The starting design is a 123-residue nanobody that sits against the strands of a GIY-YIG domain-containing protein from Gammaproteobacteria, reaching onto a helix and nearby loops.

Target sequence: MQTTEDCWFLYMVRTASGALYTGITTDVARRFLQHQQGTGAKALRGKGPLTLVFQCPAGDRSRASKLEYRLKQQPRADKLRLVEQQPDNLLLWLTGQP

Starting design: EVQLLESGGGEVQPGGSLRLSCAASGFTVSDAQMSWYRQAPGKQREWVSYIARSGETYYAESVKGRFTISRDNAKNTLYLQMSSLRAEDTAVYYCAKFRGVPGGGGGGGLFYWGQGTLVTVKP

Folding the sequences together gives this model.
């Protein structure tokens, strides 16, 4: 099913130390470049090299924000499993639906 | 090794149509998150369209209803069908594969990129 609404993406960045950062944006490549250049999130400044390790469509801004909140609450082990599994549908992955 | 080769760009009149192609090698297009981006002269690269591994498609607001992303798994090729083209669609268009699995130790890479194909919509 194709959508006609604005598409927000949820993404994750790994720092040089291995820390994981979760964010949302309408343009992952542009936002990641901002993080690399030190003009993005404060939490990522000076933490390079950075690696973009996950992205997926997350719907409109409201849905994306809710997914971001839910993912930020996940334990590091689950975030690492998310990165390994690379699911297409983050909501399904978070709910564990059959 | 992953390679992406765009083609199909050229000059077109406003209201015209073009189909861009991206021939892929080193992976199967249906196993990857694929996107089109574009960069107009003097501007930053911007996202245009995305197709999930499942086949679900998504578009930037500026191109909704005019552009269609698709793929042909037998030819291992990604497409962007563009119609109702406008002067503001003039840009170099890039095919992109989400990297997904980080390389050892190195940073910076987020996508594999093609070389780009120029689309010019005459004023």

Residues are numbered sequentially along each chain, not by an antibody scheme. The binder's Q33, in CDR1, hydrogen-bonds to target Q55. In CDR2, Y50 and Y58 lie against target P57, while R53 forms a salt bridge with target D88. In CDR3, F98 covers the target strand from L52 to Q55, and L110 and F111 meet the target helix at A29. The framework takes part too: Y37 touches target A29, W47 rests on target C7 and F9, and K64 bonds to the backbone of target E5.

All structures here are computed, and each outcome comes from comparing predicted interfaces rather than from measurement. Each mutant carries one swap in the parent sequence, meaning the best binder design up to that point.

## Mutant 1: Q33→T

With Q33→T, the binder is predicted to bind far more weakly than the parent sequence. In CDR1, Q33 hydrogen-bonds to both the backbone and the side chain of target Q55, whereas the mutant cannot be placed reliably on the target. Threonine is also polar, but it is probably too short to reach the same partners.

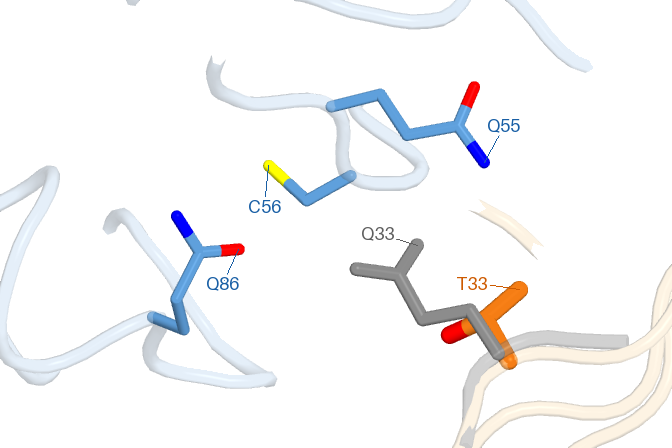
Q33→T near target Q55, C56 and Q86, with the mutant laid onto the parent's pose, the old side chain in gray, the new in orange and target residues in blue. These views use one predicted model apiece and draw its polar contacts as dashes; the text goes by what most predictions agree on, which may be fewer bonds.

## Mutant 2: G107→L

The binder with G107→L matches the parent sequence in predicted binding. This CDR3 glycine grazes target P49, L50 and T51, and leucine brushes target R14 and V53 instead. Although binder F111 picks up contact with target L52, the leucine seems to find no pocket to fill, and the swap is not kept.

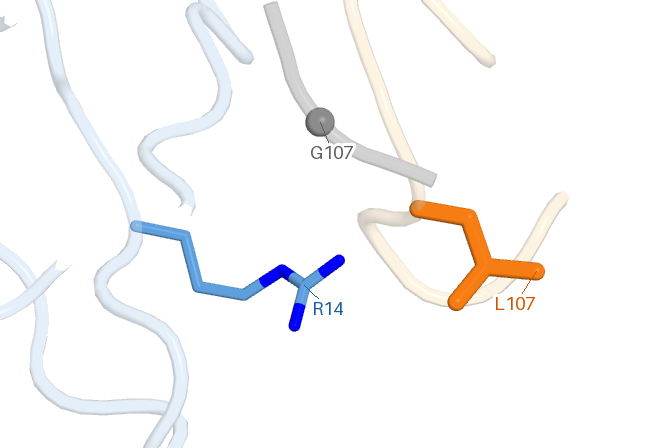
G107→L near target R14, with the parent laid onto the mutant's pose.

## Mutant 3: G109→R

The takeaway for G109→R is that predicted binding holds steady. The CDR3 glycine has only glancing contact with target T51 and L52, and arginine has just as little with target Q36. Its long, flexible side chain can presumably stay in solvent at little cost. The parent keeps G109.

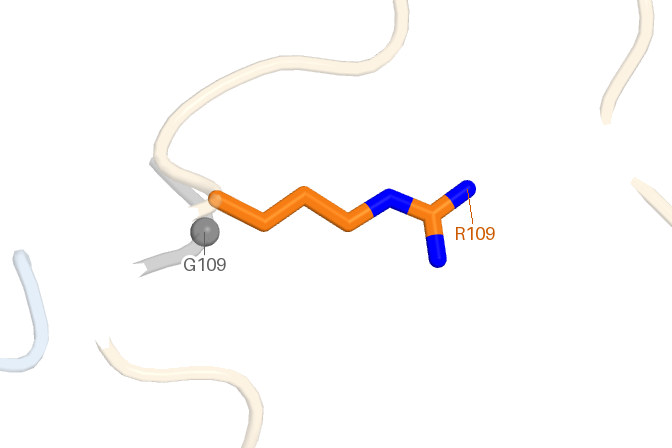
G109→R, with no target residue close enough to be drawn.

## Mutant 4: E56→V

For binding to the target, E56→V is predicted to be neutral. Neither residue makes lasting contact with the target from this CDR2 position, which may be why removing the charge matters so little. Binder L110 loses its contact with target L52 without evident penalty. The parent is unchanged.

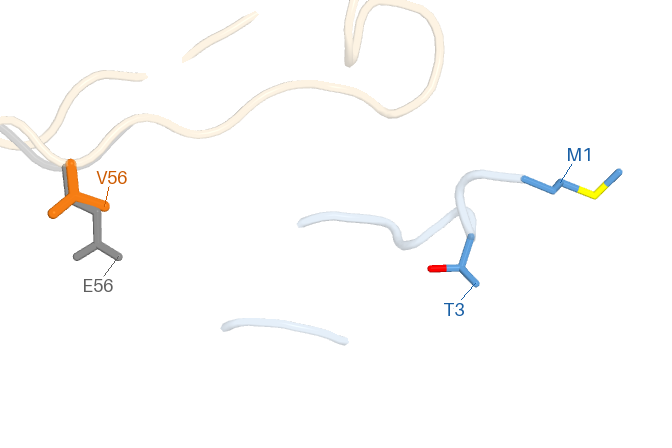
E56→V, shown with target M1 and T3.

## Mutant 5: Y50→T

Compared with the parent sequence, Y50→T produces far looser predicted binding. The CDR2 tyrosine lies against target F9 and P57, whose rings are natural partners for an aromatic side chain. With threonine, no dependable bound arrangement emerges, suggesting that a small residue cannot cover this nonpolar patch. Y50 stays.

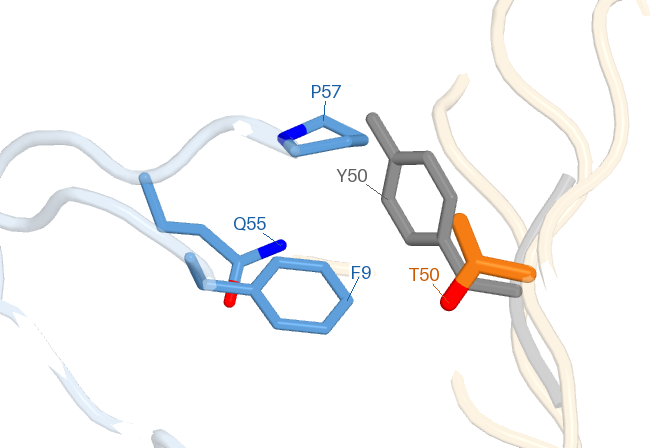
Y50→T beside target F9, Q55 and P57.

## Mutant 6: F98→M

F98→M registers as no appreciable change from the parent sequence in modelled binding. Methionine covers the same target stretch, L52 to Q55, as the CDR3 phenylalanine, so hydrophobic bulk appears to suffice without a ring. Elsewhere, binder F111 gains contact with target L52, and binder Q33 loses its bond to the target Q55 side chain. The parent retains F98.

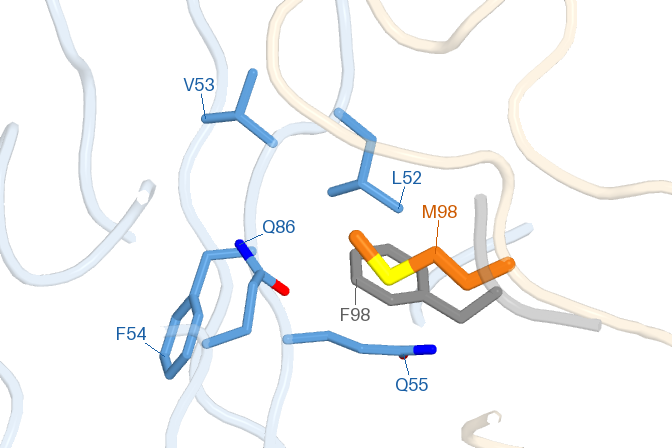
F98→M alongside target L52 to Q55 and Q86.

## Mutant 7: R53→L

With R53→L, the binder is expected to bind about as strongly as the parent sequence. The CDR2 arginine rests on target Q86 and D88, bonding to the backbone of the former and forming a salt bridge with the latter. Leucine still leans on D88 and hydrogen-bonds to it through its own backbone.

Other contacts shift as well: binder F111 trades target Q55 for V28 and L52, binder L110 leaves target L52, and binder E61 is no longer near the like charge of target D6. The salt bridge is either dispensable or offset by these changes. The swap is not carried forward.

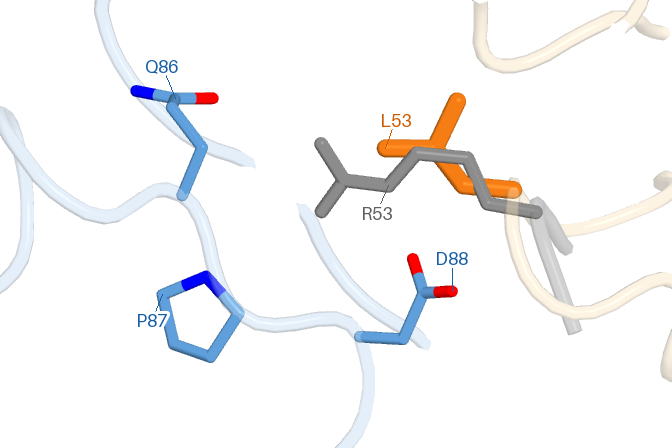
R53→L beside target Q86, P87 and D88.

## Mutant 8: F111→Y

The binder with F111→Y is predicted to outbind the parent sequence. Tyrosine preserves the packing of this CDR3 ring against target A29 and Q55 and adds a hydrogen bond to Q55. The gain plausibly comes from placing a hydroxyl beside a polar partner without giving up the ring's fit. This mutant becomes the parent sequence.

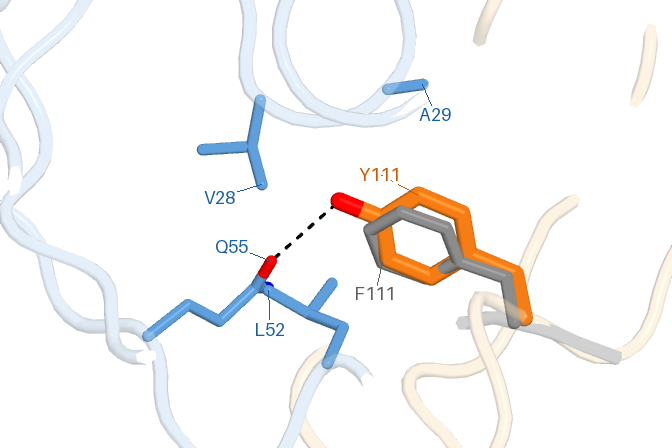
F111→Y among target V28, A29, L52 and Q55.

## Mutant 9: L110→V

For L110→V, the upshot is that computed binding stays level. The CDR3 leucine nestles against target A29, F32 and L52, while the shorter valine only skims L52. That so much packing can go without a clear cost suggests it contributes little on balance. The swap is not adopted.

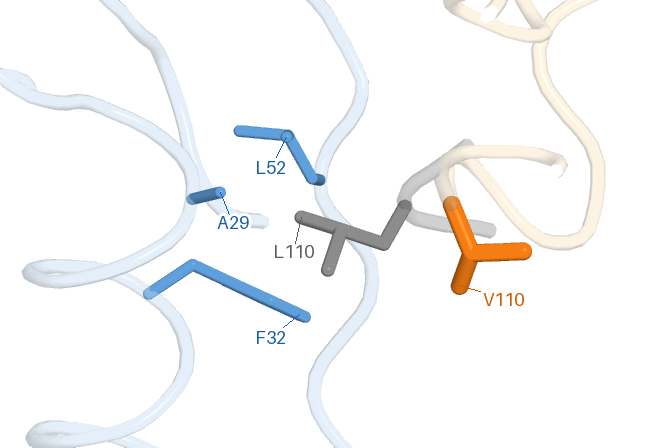
L110→V near target A29, F32 and L52.

## Mutant 10: Y50→E

For predicted binding, Y50→E is severely detrimental. The tyrosine's fit against target F9 and P57 gives way to a complex too uncertain to interpret. Glutamate lacks the ring, and burying its charge against these nonpolar residues would probably be costly. The parent keeps its tyrosine.

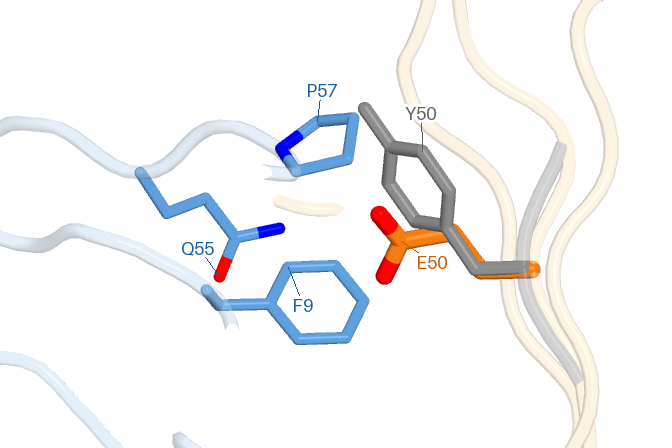
Y50→E near target F9, Q55 and P57, with the mutant laid onto the parent's pose.

## Mutant 11: V101→T

Set against the parent sequence, V101→T produces tighter predicted binding. The CDR3 valine makes only faint contact with target R14, V53 and V83, and threonine has no consistent target partner. Binder Q33 also ceases to pack against target Q55, so the contacts do not explain the gain. T101 joins Y111 in the parent sequence.

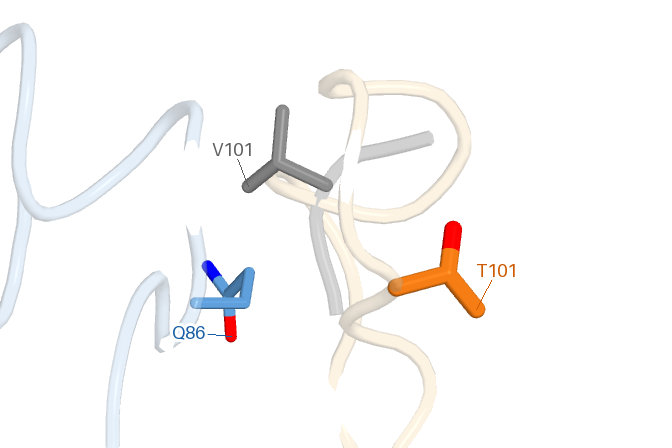
V101→T near target Q86, with the parent laid onto the mutant's pose.

## Mutant 12: Y50→T

Y50→T, now made alongside T101 and Y111, marks a large regression from the parent sequence in predicted binding. Threonine still touches target F9 but loses target P57, whereas tyrosine spans both. This supports the idea that the position needs a broad side chain, and the swap is set aside.

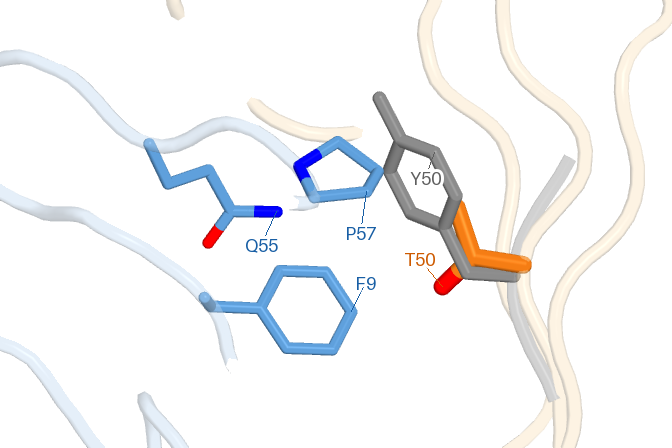
Y50→T with target F9, Q55 and P57.

## Mutant 13: G109→V

With G109→V, the binder is modelled as binding far more weakly than the parent sequence. Glycine's light touch on target T51 and L52 disappears, too small a change to explain the result. Arginine is tolerated here in an earlier parent, so size alone is an unlikely cause. Valine branches next to the backbone and may restrict the shape of CDR3. G109 stays.

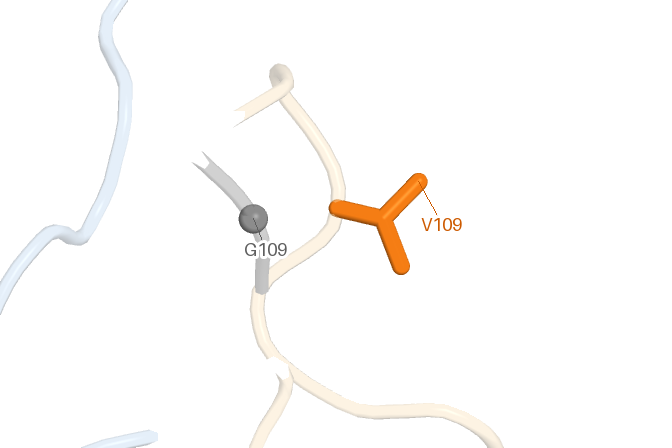
G109→V, with the parent laid onto the mutant's pose and no target residue near enough to be drawn.

## Mutant 14: Y111→I

The binder with Y111→I underperforms the parent sequence in predicted binding. Isoleucine keeps the tyrosine's contacts with target A29 and L52 but neither packs against nor bonds to target Q55. Binder Q33 loses its bond to that side chain too. Hydrophobic contact alone seems to satisfy only part of this site, and Y111 is retained.

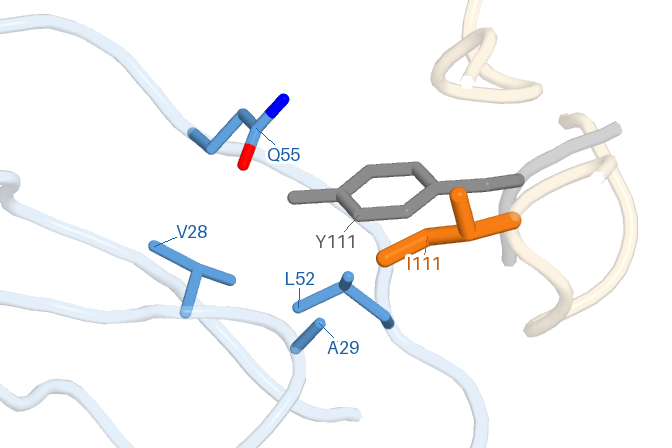
Y111→I among target V28, A29, L52 and Q55.

## Mutant 15: F98→S

The takeaway for F98→S is that predicted binding deteriorates sharply. Phenylalanine presses on target L52, F54 and Q55, while serine scarcely reaches L52 and Q55. A new backbone hydrogen bond from binder G108 to target Q36 does not make up the loss. Since methionine is tolerated, the missing ingredient is probably nonpolar bulk. F98 stays.

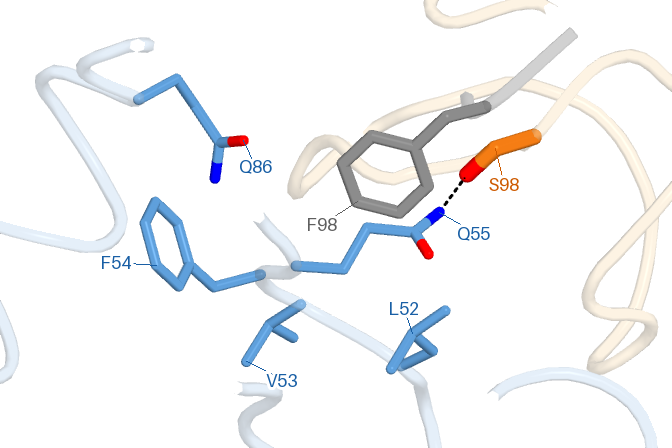
F98→S alongside target L52 to Q55 and Q86.

## Mutant 16: L110→G

For binding to the target, L110→G is predicted to be beneficial. In the current parent, leucine rests on target F32 and L52, which glycine merely grazes, and binder Q33 regains its packing on target Q55 in the mutant. Shortening the side chain to valine is neutral, so the benefit may come from glycine's backbone freedom letting nearby residues settle. G110 enters the parent sequence.

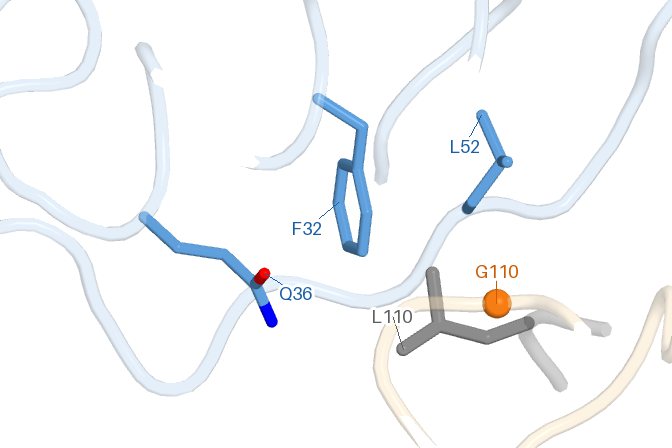
L110→G near target F32, Q36 and L52.

## Mutant 17: Q33→W

Relative to the parent sequence, Q33→W produces far looser computed binding. Glutamine fits against target Q55 and bonds to its backbone and side chain, but the tryptophan mutant finds no convincing placement. With both a smaller and a larger replacement faring badly, the site appears to need glutamine's reach and amide group. The swap is dropped.

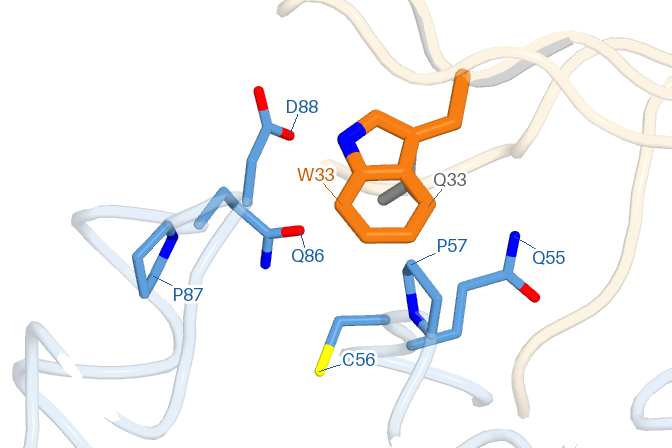
Q33→W near target Q55 to P57 and Q86 to D88, with the mutant laid onto the parent's pose.

## Mutant 18: Y50→R

Y50→R amounts to a steep decline from the parent sequence in predicted binding. Without the tyrosine against target F9 and P57, the binder's position is again uncertain. Arginine has ample length, but its charged, flexible side chain is presumably a poor substitute for an aromatic ring on this patch. The parent is unchanged.

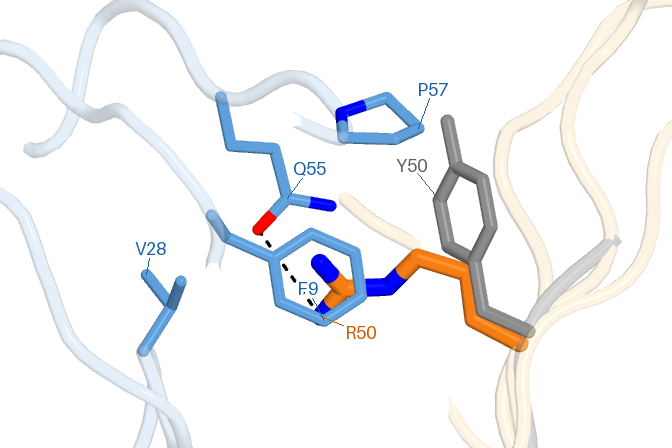
Y50→R with target F9, V28, Q55 and P57.

## The resulting design

The best design of the series carries V101→T, L110→G and F111→Y. Its interface is modelled with confidence, and it is predicted to bind far better than the starting design.

Final sequence: EVQLLESGGGEVQPGGSLRLSCAASGFTVSDAQMSWYRQAPGKQREWVSYIARSGETYYAESVKGRFTISRDNAKNTLYLQMSSLRAEDTAVYYCAKFRGTPGGGGGGGGYYWGQGTLVTVKP

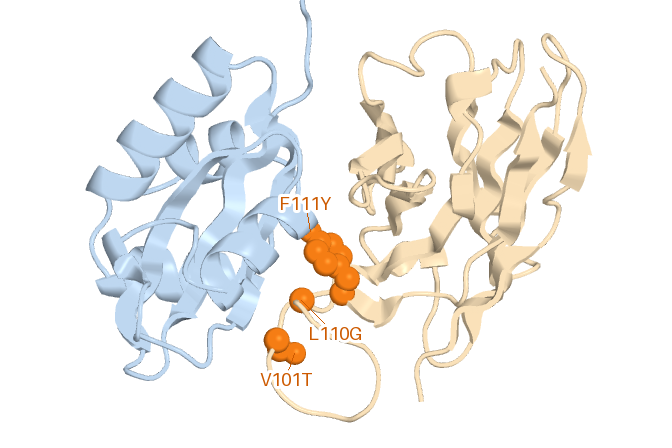
The whole final complex, with the target in pale blue, the binder in pale orange and the side chains that differ from the start as orange spheres.

## What this target wants

The predictions favor a binder that surrounds target Q55 with hydrogen-bonding partners and covers the nonpolar surface nearby. That means glutamine at binder position 33, bonding to the backbone and side chain of Q55, and tyrosine at 111, combining ring packing with a further bond. Binder position 50 does best with tyrosine spanning target F9 and P57, and position 98 needs a large hydrophobic residue, phenylalanine or methionine, along the target strand.

Elsewhere in CDR3, the predictions favor threonine at 101 and glycine at 110, although neither makes much contact. The swaps tried at binder positions 53, 56 and 107 make little difference. The changes to avoid, by these predictions, are a shorter or much bulkier residue at 33, a small or charged one at 50, a small polar one at 98, valine at 109 and an aliphatic replacement for the tyrosine at 111.